# Shaping a minibinder against a thioesterase domain protein

The target was a thioesterase domain-containing protein from Alphaproteobacteria: MTRNVDLDQARAAFTRAAAGEREVFGDFFLTRLFGFDITFPAEACEVAFEVQDFMFNPQGTLHGGVLATALDISMGHLIHRHAGPGTTLEMKVQYLAPARSGRVTCHAEALRRGGTWFLRAEARNEGGHLLAYATSTWKLLKTAAQASPKETPA

The starting design was a 66-residue minibinder: SLEEAVEEIGKDIFKAAIETGDINLALMKFFTLASQVAYGNKKLKKLLKKIFDKGVDEFRKKYEKN

Modelled complex:
Amino acid sequence: MTRNVDLDQARAAFTRAAAGEREVFGDFFLTRLFGFDITFPAEACEVAFEVQDFMFNPQGTLHGGVLATALDISMGHLIHRHAGPGTTLEMKVQYLAPARSGRVTCHAEALRRGGTWFLRAEARNEGGHLLAYATSTWKLLKTAAQASPKETPA
Amino acid sequence: SLEEAVEEIGKDIFKAAIETGDINLALMKFFTLASQVAYGNKKLKKLLKKIFDKGVDEFRKKYEKN
């Protein structure tokens, strides 16, 4: 038996996600679905959102997959802002505390930049309590606009 | 077709929710499905919304109806 799921909020979230006319950095299906607010303080990237009960795992806490998504987006958008799009080669997440409500902020910083980027991100609740810690490795993608004819990787 | 597969999978997800009463599992499965297929495809987004709304409405009728 599912308790305490606000189906009107779940419907509103899905309606918002589906209504987007374009899928671009900063504004795509998942950011609209989860209500991710993306900002760029200083040299960092932050993704913040309100925990909603449709995001819960069976234990009634914020699903680790939602949290991992927010962490990944914070790191990917940091790279995009400074260097263009990249792709995740690997990400590791340590889940340190549960969340059941309130606002969560993921804060991403670069550890090393280059053709390969190494990043970290931390998810914290409103009180500053560490919920999750992530590291990741990313490879930059070349855009078609900057590529010489036929010299791009296969 | 992909549209037929999406419709069949989506309906089965909510059918399971109605049988078990577990809407959270259905929501996570459906959101996963949607995130995999919706990027860049307005027709699929419309189809997904139709399936979602119908599934939630049917669930509410069984478990939240007064």

The site combined a target helix bearing L7, R11, F14 and A18, a hydrophobic patch around target F29, L33 and F54, and flanking loops. Binder helix 2 lay across the patch, while helix 3 followed the target helix. All structures and binding effects described here came from prediction, not from experiment.

Each variant carried substitutions in the binder and was compared with the reference, the best design up to that point.

## The edges of the interface

The N24→H variant was predicted to bind about as well as the starting reference. Asparagine had hydrogen-bonded to the backbone of target D53, whereas histidine rested against target R3 and V5. The exchange appeared to be an even one, and it was not kept.

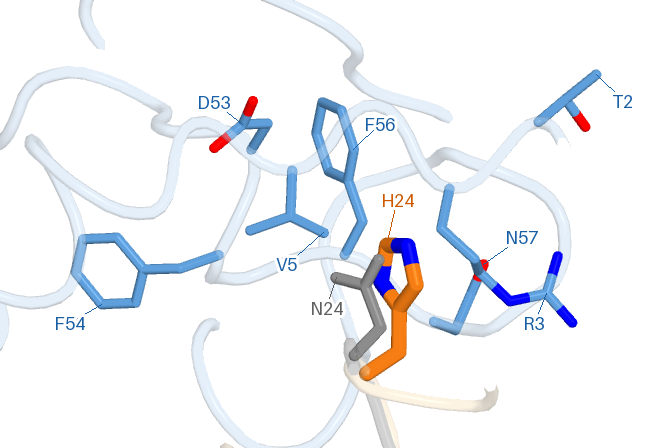
N24→H near target R3, V5 and D53, with the old side chain gray, the new one orange and target residues blue. These views use one predicted model apiece and draw its polar contacts as dashes; the description keeps to bonds found in a majority of the models.

When S35→A modified helix 2, computed affinity held steady. Both side chains lay against target L30, suggesting that the hydroxyl contributed little. Serine stayed.

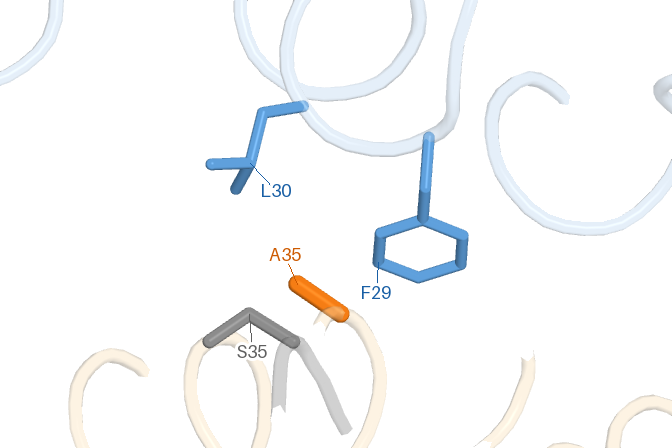
S35→A beside target F29 and L30.

Predicted binding after E64→G was essentially unchanged. This glutamate, near the end of helix 3, had only grazed target V5 and L7, so there was probably little to lose. Glycine made no lasting contact and was not adopted.

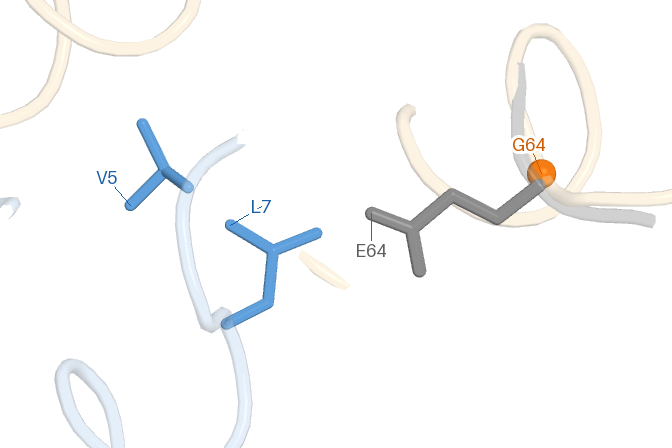
E64→G near target V5 and L7.

## Around target F14 and the flanking loops

With F30→V + K45→W + L48→K, modelled binding came out weaker than for the reference. Binder F30 and L48 had both touched target F14, and binder K45 had formed a salt bridge with target E23. The variant could not be placed reliably and was dropped. Poorer hydrophobic cover for the target ring was one plausible cause.

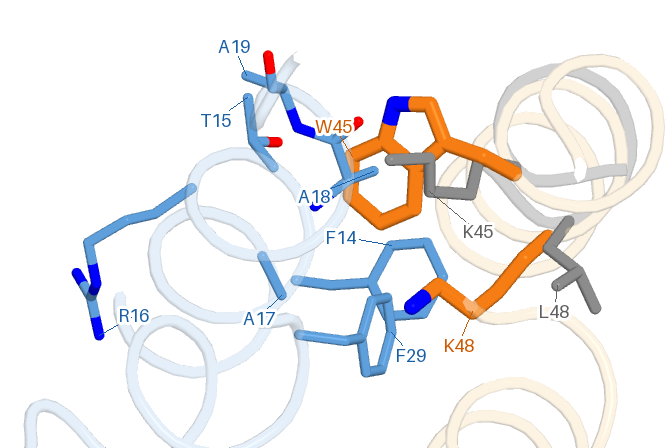
K45→W and L48→K, overlaid on the reference pose, near target F14, A18 and F29.

The K49→Y + F52→R variant was expected to bind less avidly than the reference. Both original residues had met target F14, and binder F52 also reached target A10 and R11. No dependable pose emerged, perhaps because an aromatic ring became a positive charge beside the target's arginine. The reference stood.

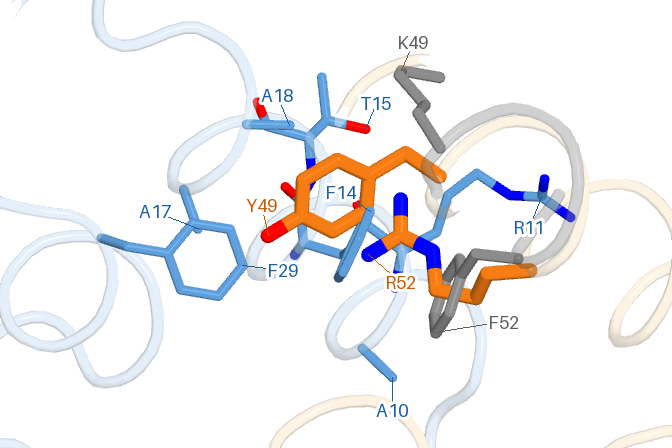
K49→Y + F52→R, overlaid on the reference pose, near target A10, R11 and F14.

The binder was next modified through N24→H + Y39→D, and its predicted affinity rose. Histidine now hydrogen-bonded to the backbone of target R3 and F56 and lay against target V5, N57 and P58. Binder position 39 traded target F28 for target E23, an unpromising pairing of like charges, and binder L48 left target F14. Since histidine alone had been neutral, the gain seemed to require aspartate or the combination. Both entered the reference.

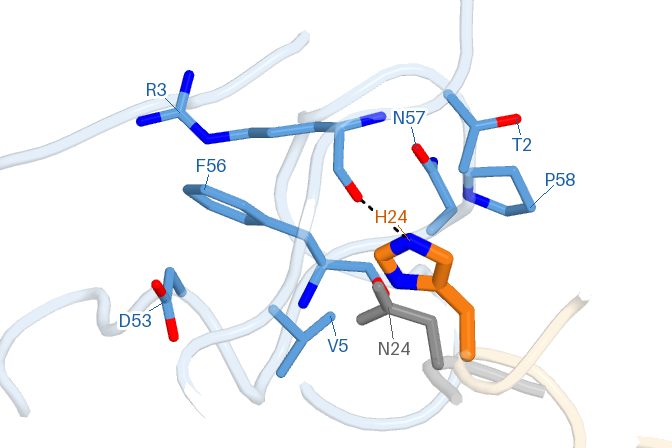
N24→H among target R3, V5, F56, N57 and P58.

Computed binding after F52→W + D53→E was far weaker. Binder F52 had fitted among target A10, R11 and F14, while binder D53 paired with that arginine. Both replacements preserved chemical character but added size, which a close fit may not have allowed. The variant had no reliable pose and was discarded.

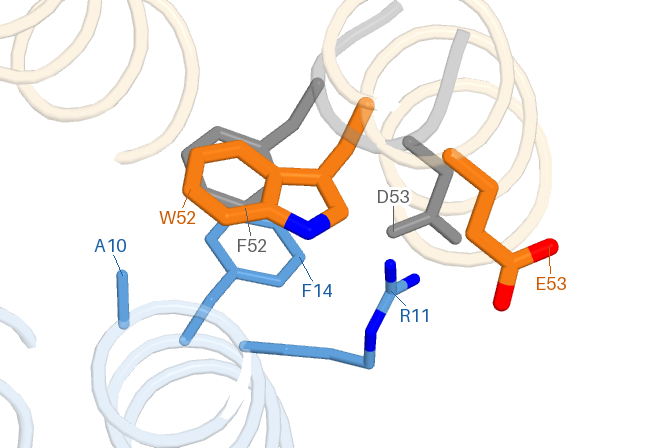
F52→W + D53→E beside target A10, R11 and F14.

With A34→S, predicted binding came out stronger than for the reference. Serine occupied alanine's place on helix 2, against target F14 and F29. Elsewhere, binder L48 regained target F14 and binder K49 reached target T15, so the benefit may have come from a subtle reseating of helix 3. Serine was carried forward.

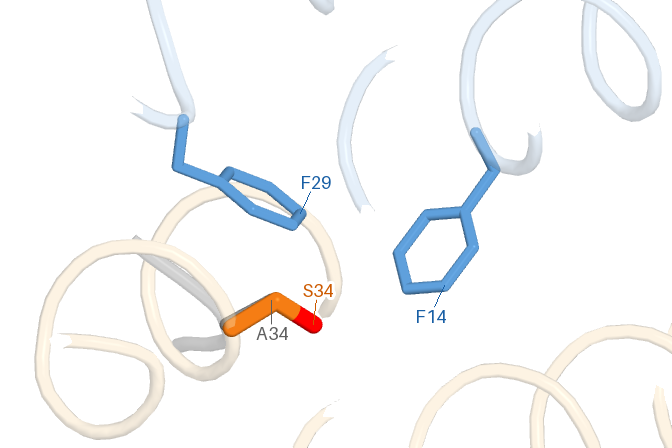
A34→S beside target F14 and F29.

The F30→H + F31→A variant was predicted to bind far less avidly than the reference and was rejected. Both rings had contacted target F14, and binder F31 also touched target L33 and F54. Making one polar and removing the other probably stripped the hydrophobic centre, although no trustworthy pose was available to confirm this.

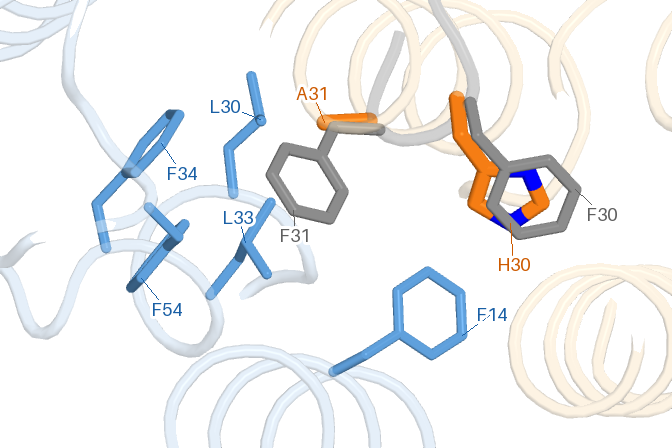
F30→H + F31→A among target F14, L33, F34 and F54.

When F31→D + F52→M altered the binder, modelled affinity fell sharply. Each interface helix lost a ring that had met target F14, and the binder's placement became uncertain. Burying aspartate among nonpolar residues is generally costly, but its effect could not be separated from methionine's. Neither was kept.

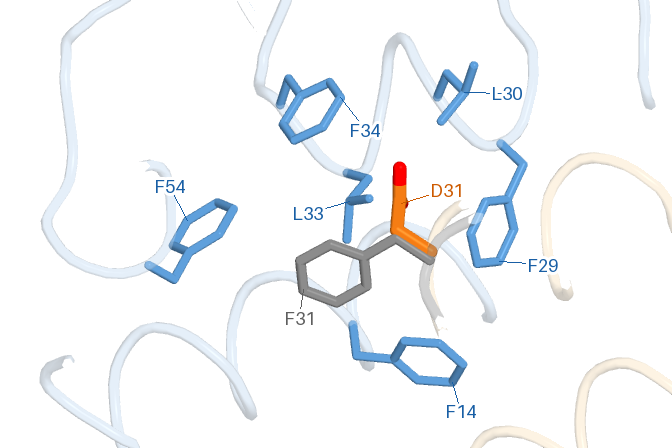
F31→D, overlaid on the reference pose, among target F14, L33 and F54.

## The rim, from target G20 to H63

Predicted binding after K11→E + K45→H was far stronger. Binder K45 had hydrogen-bonded to the backbone of target G20 and paired with target E23, but also lay near positively charged target R32. Histidine gave up the salt bridge, avoided that repulsion and bonded to the backbone of both target A18 and G20. This offered a plausible explanation, though binder position 11, on helix 1 and without steady target contact, could have helped indirectly. Both joined the reference.

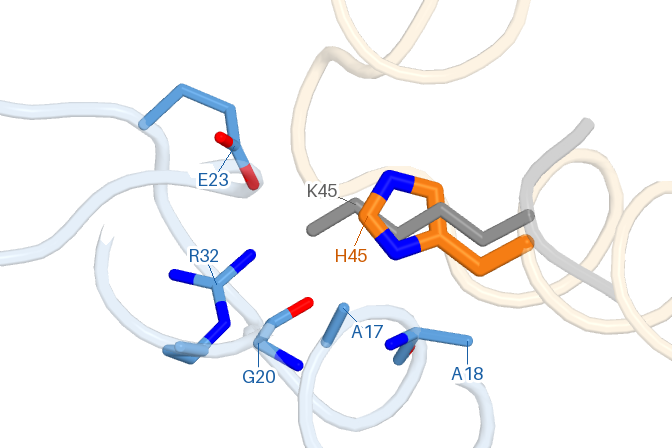
K45→H near target A18, G20, E23 and R32.

With D39→Y + H45→M, computed binding came out weaker than for the reference. Tyrosine leaned on target E23, and methionine on target F14, A18 and F29, but histidine's backbone hydrogen bonds disappeared. The added packing apparently did not make up for them, and the pair was set aside.

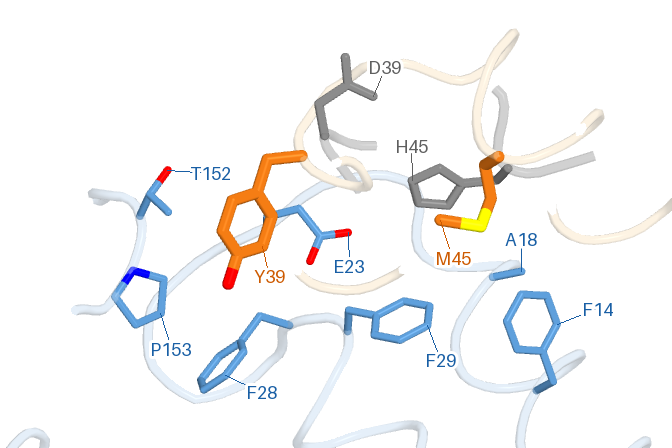
D39→Y + H45→M near target F14, A18, E23 and F29.

The H24→Y + H45→K variant was expected to bind much less avidly than the reference. Tyrosine stayed against the loop at target F56 but lost the hydrogen bond to its backbone. Lysine recovered the salt bridge to target E23, yet again approached target R32 and made no bond to target A18. Either change could have been responsible, and both histidines were retained.

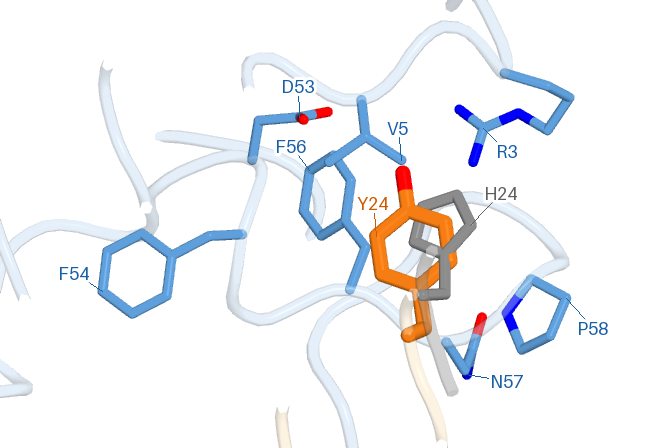
H24→Y beside target V5, F56, N57 and P58.

Once G40→N + E64→W had been introduced, predicted affinity dropped steeply. Tryptophan gained packing against target N4, V5 and L7, while binder position 40 lost its faint contact with the target G20 loop. Hydrogen bonds from binder H45 to target G20 and binder K49 to target T15 also vanished. Replacing glycine may have distorted the binder's loop. The reference was unchanged.

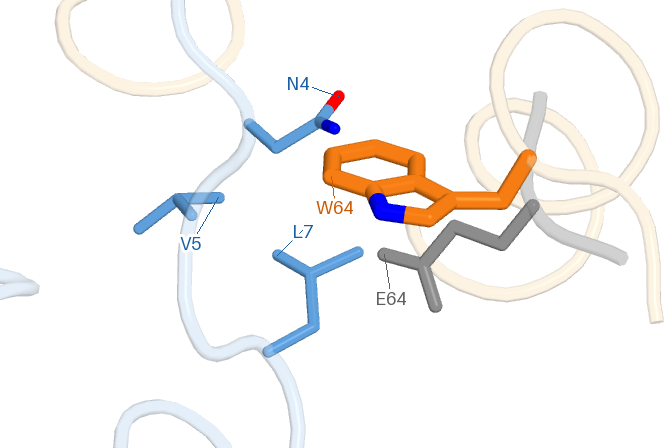
E64→W beside target N4, V5 and L7.

Modelled binding after M28→F was much weaker. On helix 2, methionine had nestled among target M55, H63 and V66; phenylalanine met target H63 and G65 instead. Binder H45 also lost its bond to target G20, suggesting that the rigid ring shifted the binder where a flexible chain had fitted. Methionine remained.

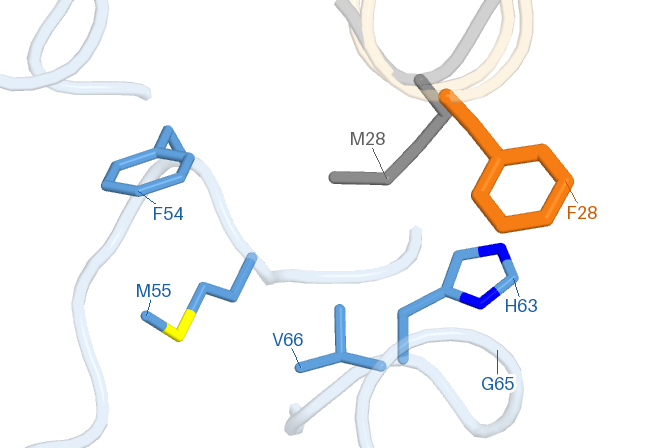
M28→F among target M55, H63, G65 and V66.

## Along the target helix and beside F29

With K49→L + D53→S + V56→L, predicted binding came out stronger than for the reference. On helix 3, L49 kept contact with target F14 and T15 but lacked lysine's hydrogen bond to the latter. Binder S53 replaced the salt bridge to target R11 with a hydrogen bond, and binder L56 reached that arginine as well as target L7. Better nonpolar packing may have outweighed the polar losses. All three were carried forward.

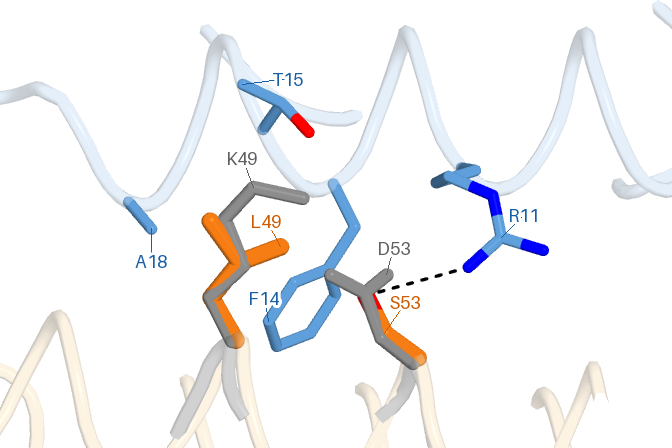
K49→L and D53→S near target R11, F14 and T15.

The K42→A + L49→R variant was predicted to bind less avidly than the reference. Binder K42 had merely brushed target E21, and alanine lost that touch. Arginine kept leucine's partners and added target A18, but its charge perhaps suited the surface around target F14 poorly. The pair was not adopted.

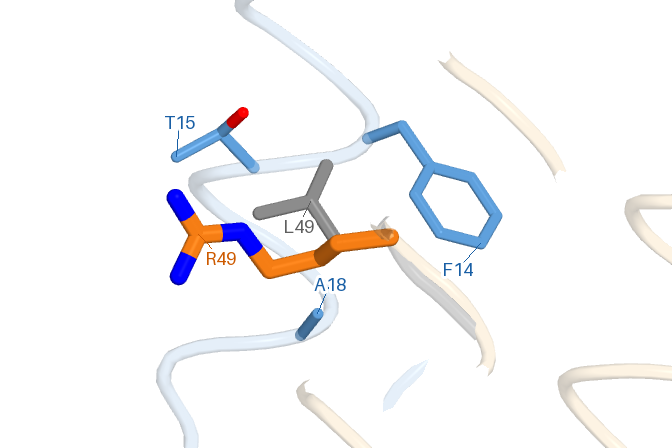
L49→R beside target F14, T15 and A18.

When the binder was modified through S34→R + D39→N, computed affinity fell a long way. Arginine still touched target F14 and F29, and asparagine settled against target E23. However, binder L27 left target F54, binder A38 left target F29, and binder H45 lost its bond to target A18. A long side chain in a space suited to alanine or serine may have displaced these contacts. Neither substitution was retained.

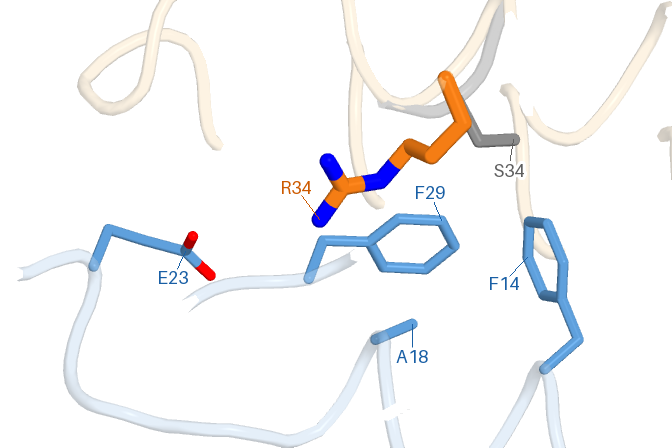
S34→R near target F14, A18, E23 and F29.

Predicted binding after D22→H + A38→R + L48→W was far weaker. Binder D22 had only skimmed target P58, whereas binder A38 and L48 had rested on target F29 and F14, respectively. Crowding by the two bulky replacements was plausible, but without a credible pose the cause remained unresolved. The variant was discarded.

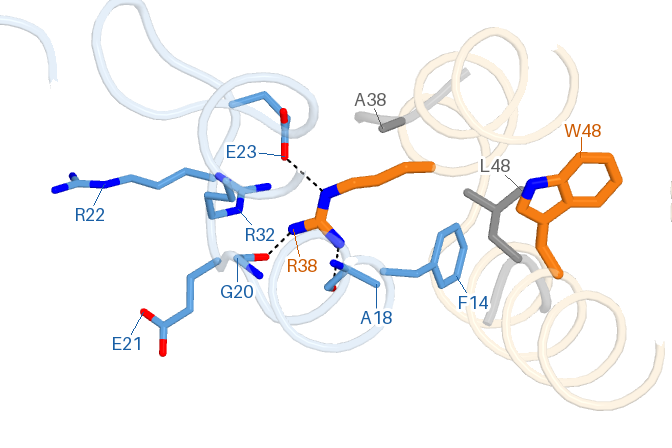
A38→R and L48→W near target F14, A18, E23 and R32.

## The whole interface

The best design carried K11→E + N24→H + A34→S + Y39→D + K45→H + K49→L + D53→S + V56→L. It was predicted to bind far more strongly than the starting design, with a confidently modelled interface.

Its sequence was: SLEEAVEEIGEDIFKAAIETGDIHLALMKFFTLSSQVADGNKKLHKLLLKIFSKGLDEFRKKYEKN

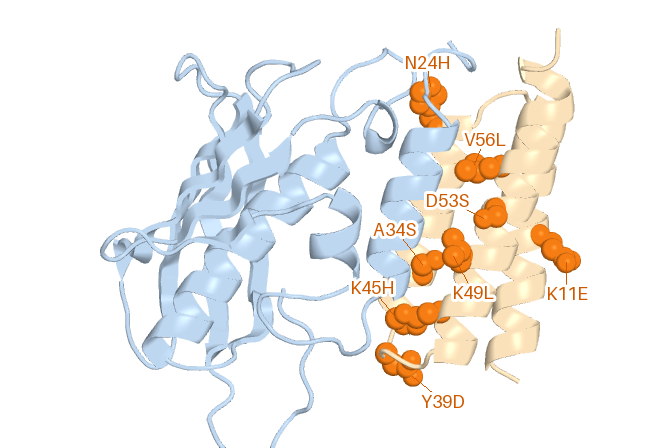
The final complex, with the target pale blue, the binder pale orange and side chains differing from the start as orange spheres.

The predictions favored a hydrophobic collar around target F14, built from binder F30, F31 and F52 with L48 and L49. Every variant that replaced one of those rings fared worse, although none tested a ring alone. Nearby, they favored flexible methionine over phenylalanine at binder position 28, and serine over alanine at 34; single substitutions supported both preferences.

At the rim, the favored designs used histidines at binder positions 24 and 45 to hydrogen-bond to the backbone of target loops. Along the target helix, binder S53, L56 and D57 surrounded target R11 with a hydrogen bond, nonpolar packing and a salt bridge, while binder R60 paired with target D8. The substitutions in these regions, like binder E11 and D39, improved the design only in groups, so their individual worth remained uncertain.

The predictions generally disfavored variants that brought charge into the collar, added bulk at binder positions 34, 38, 48 or 52, or gave up the histidines' backbone bonds for extra packing. Above all, they favored an intact aromatic centre, small residues beside it and hydrogen bonds to the target backbone on either side.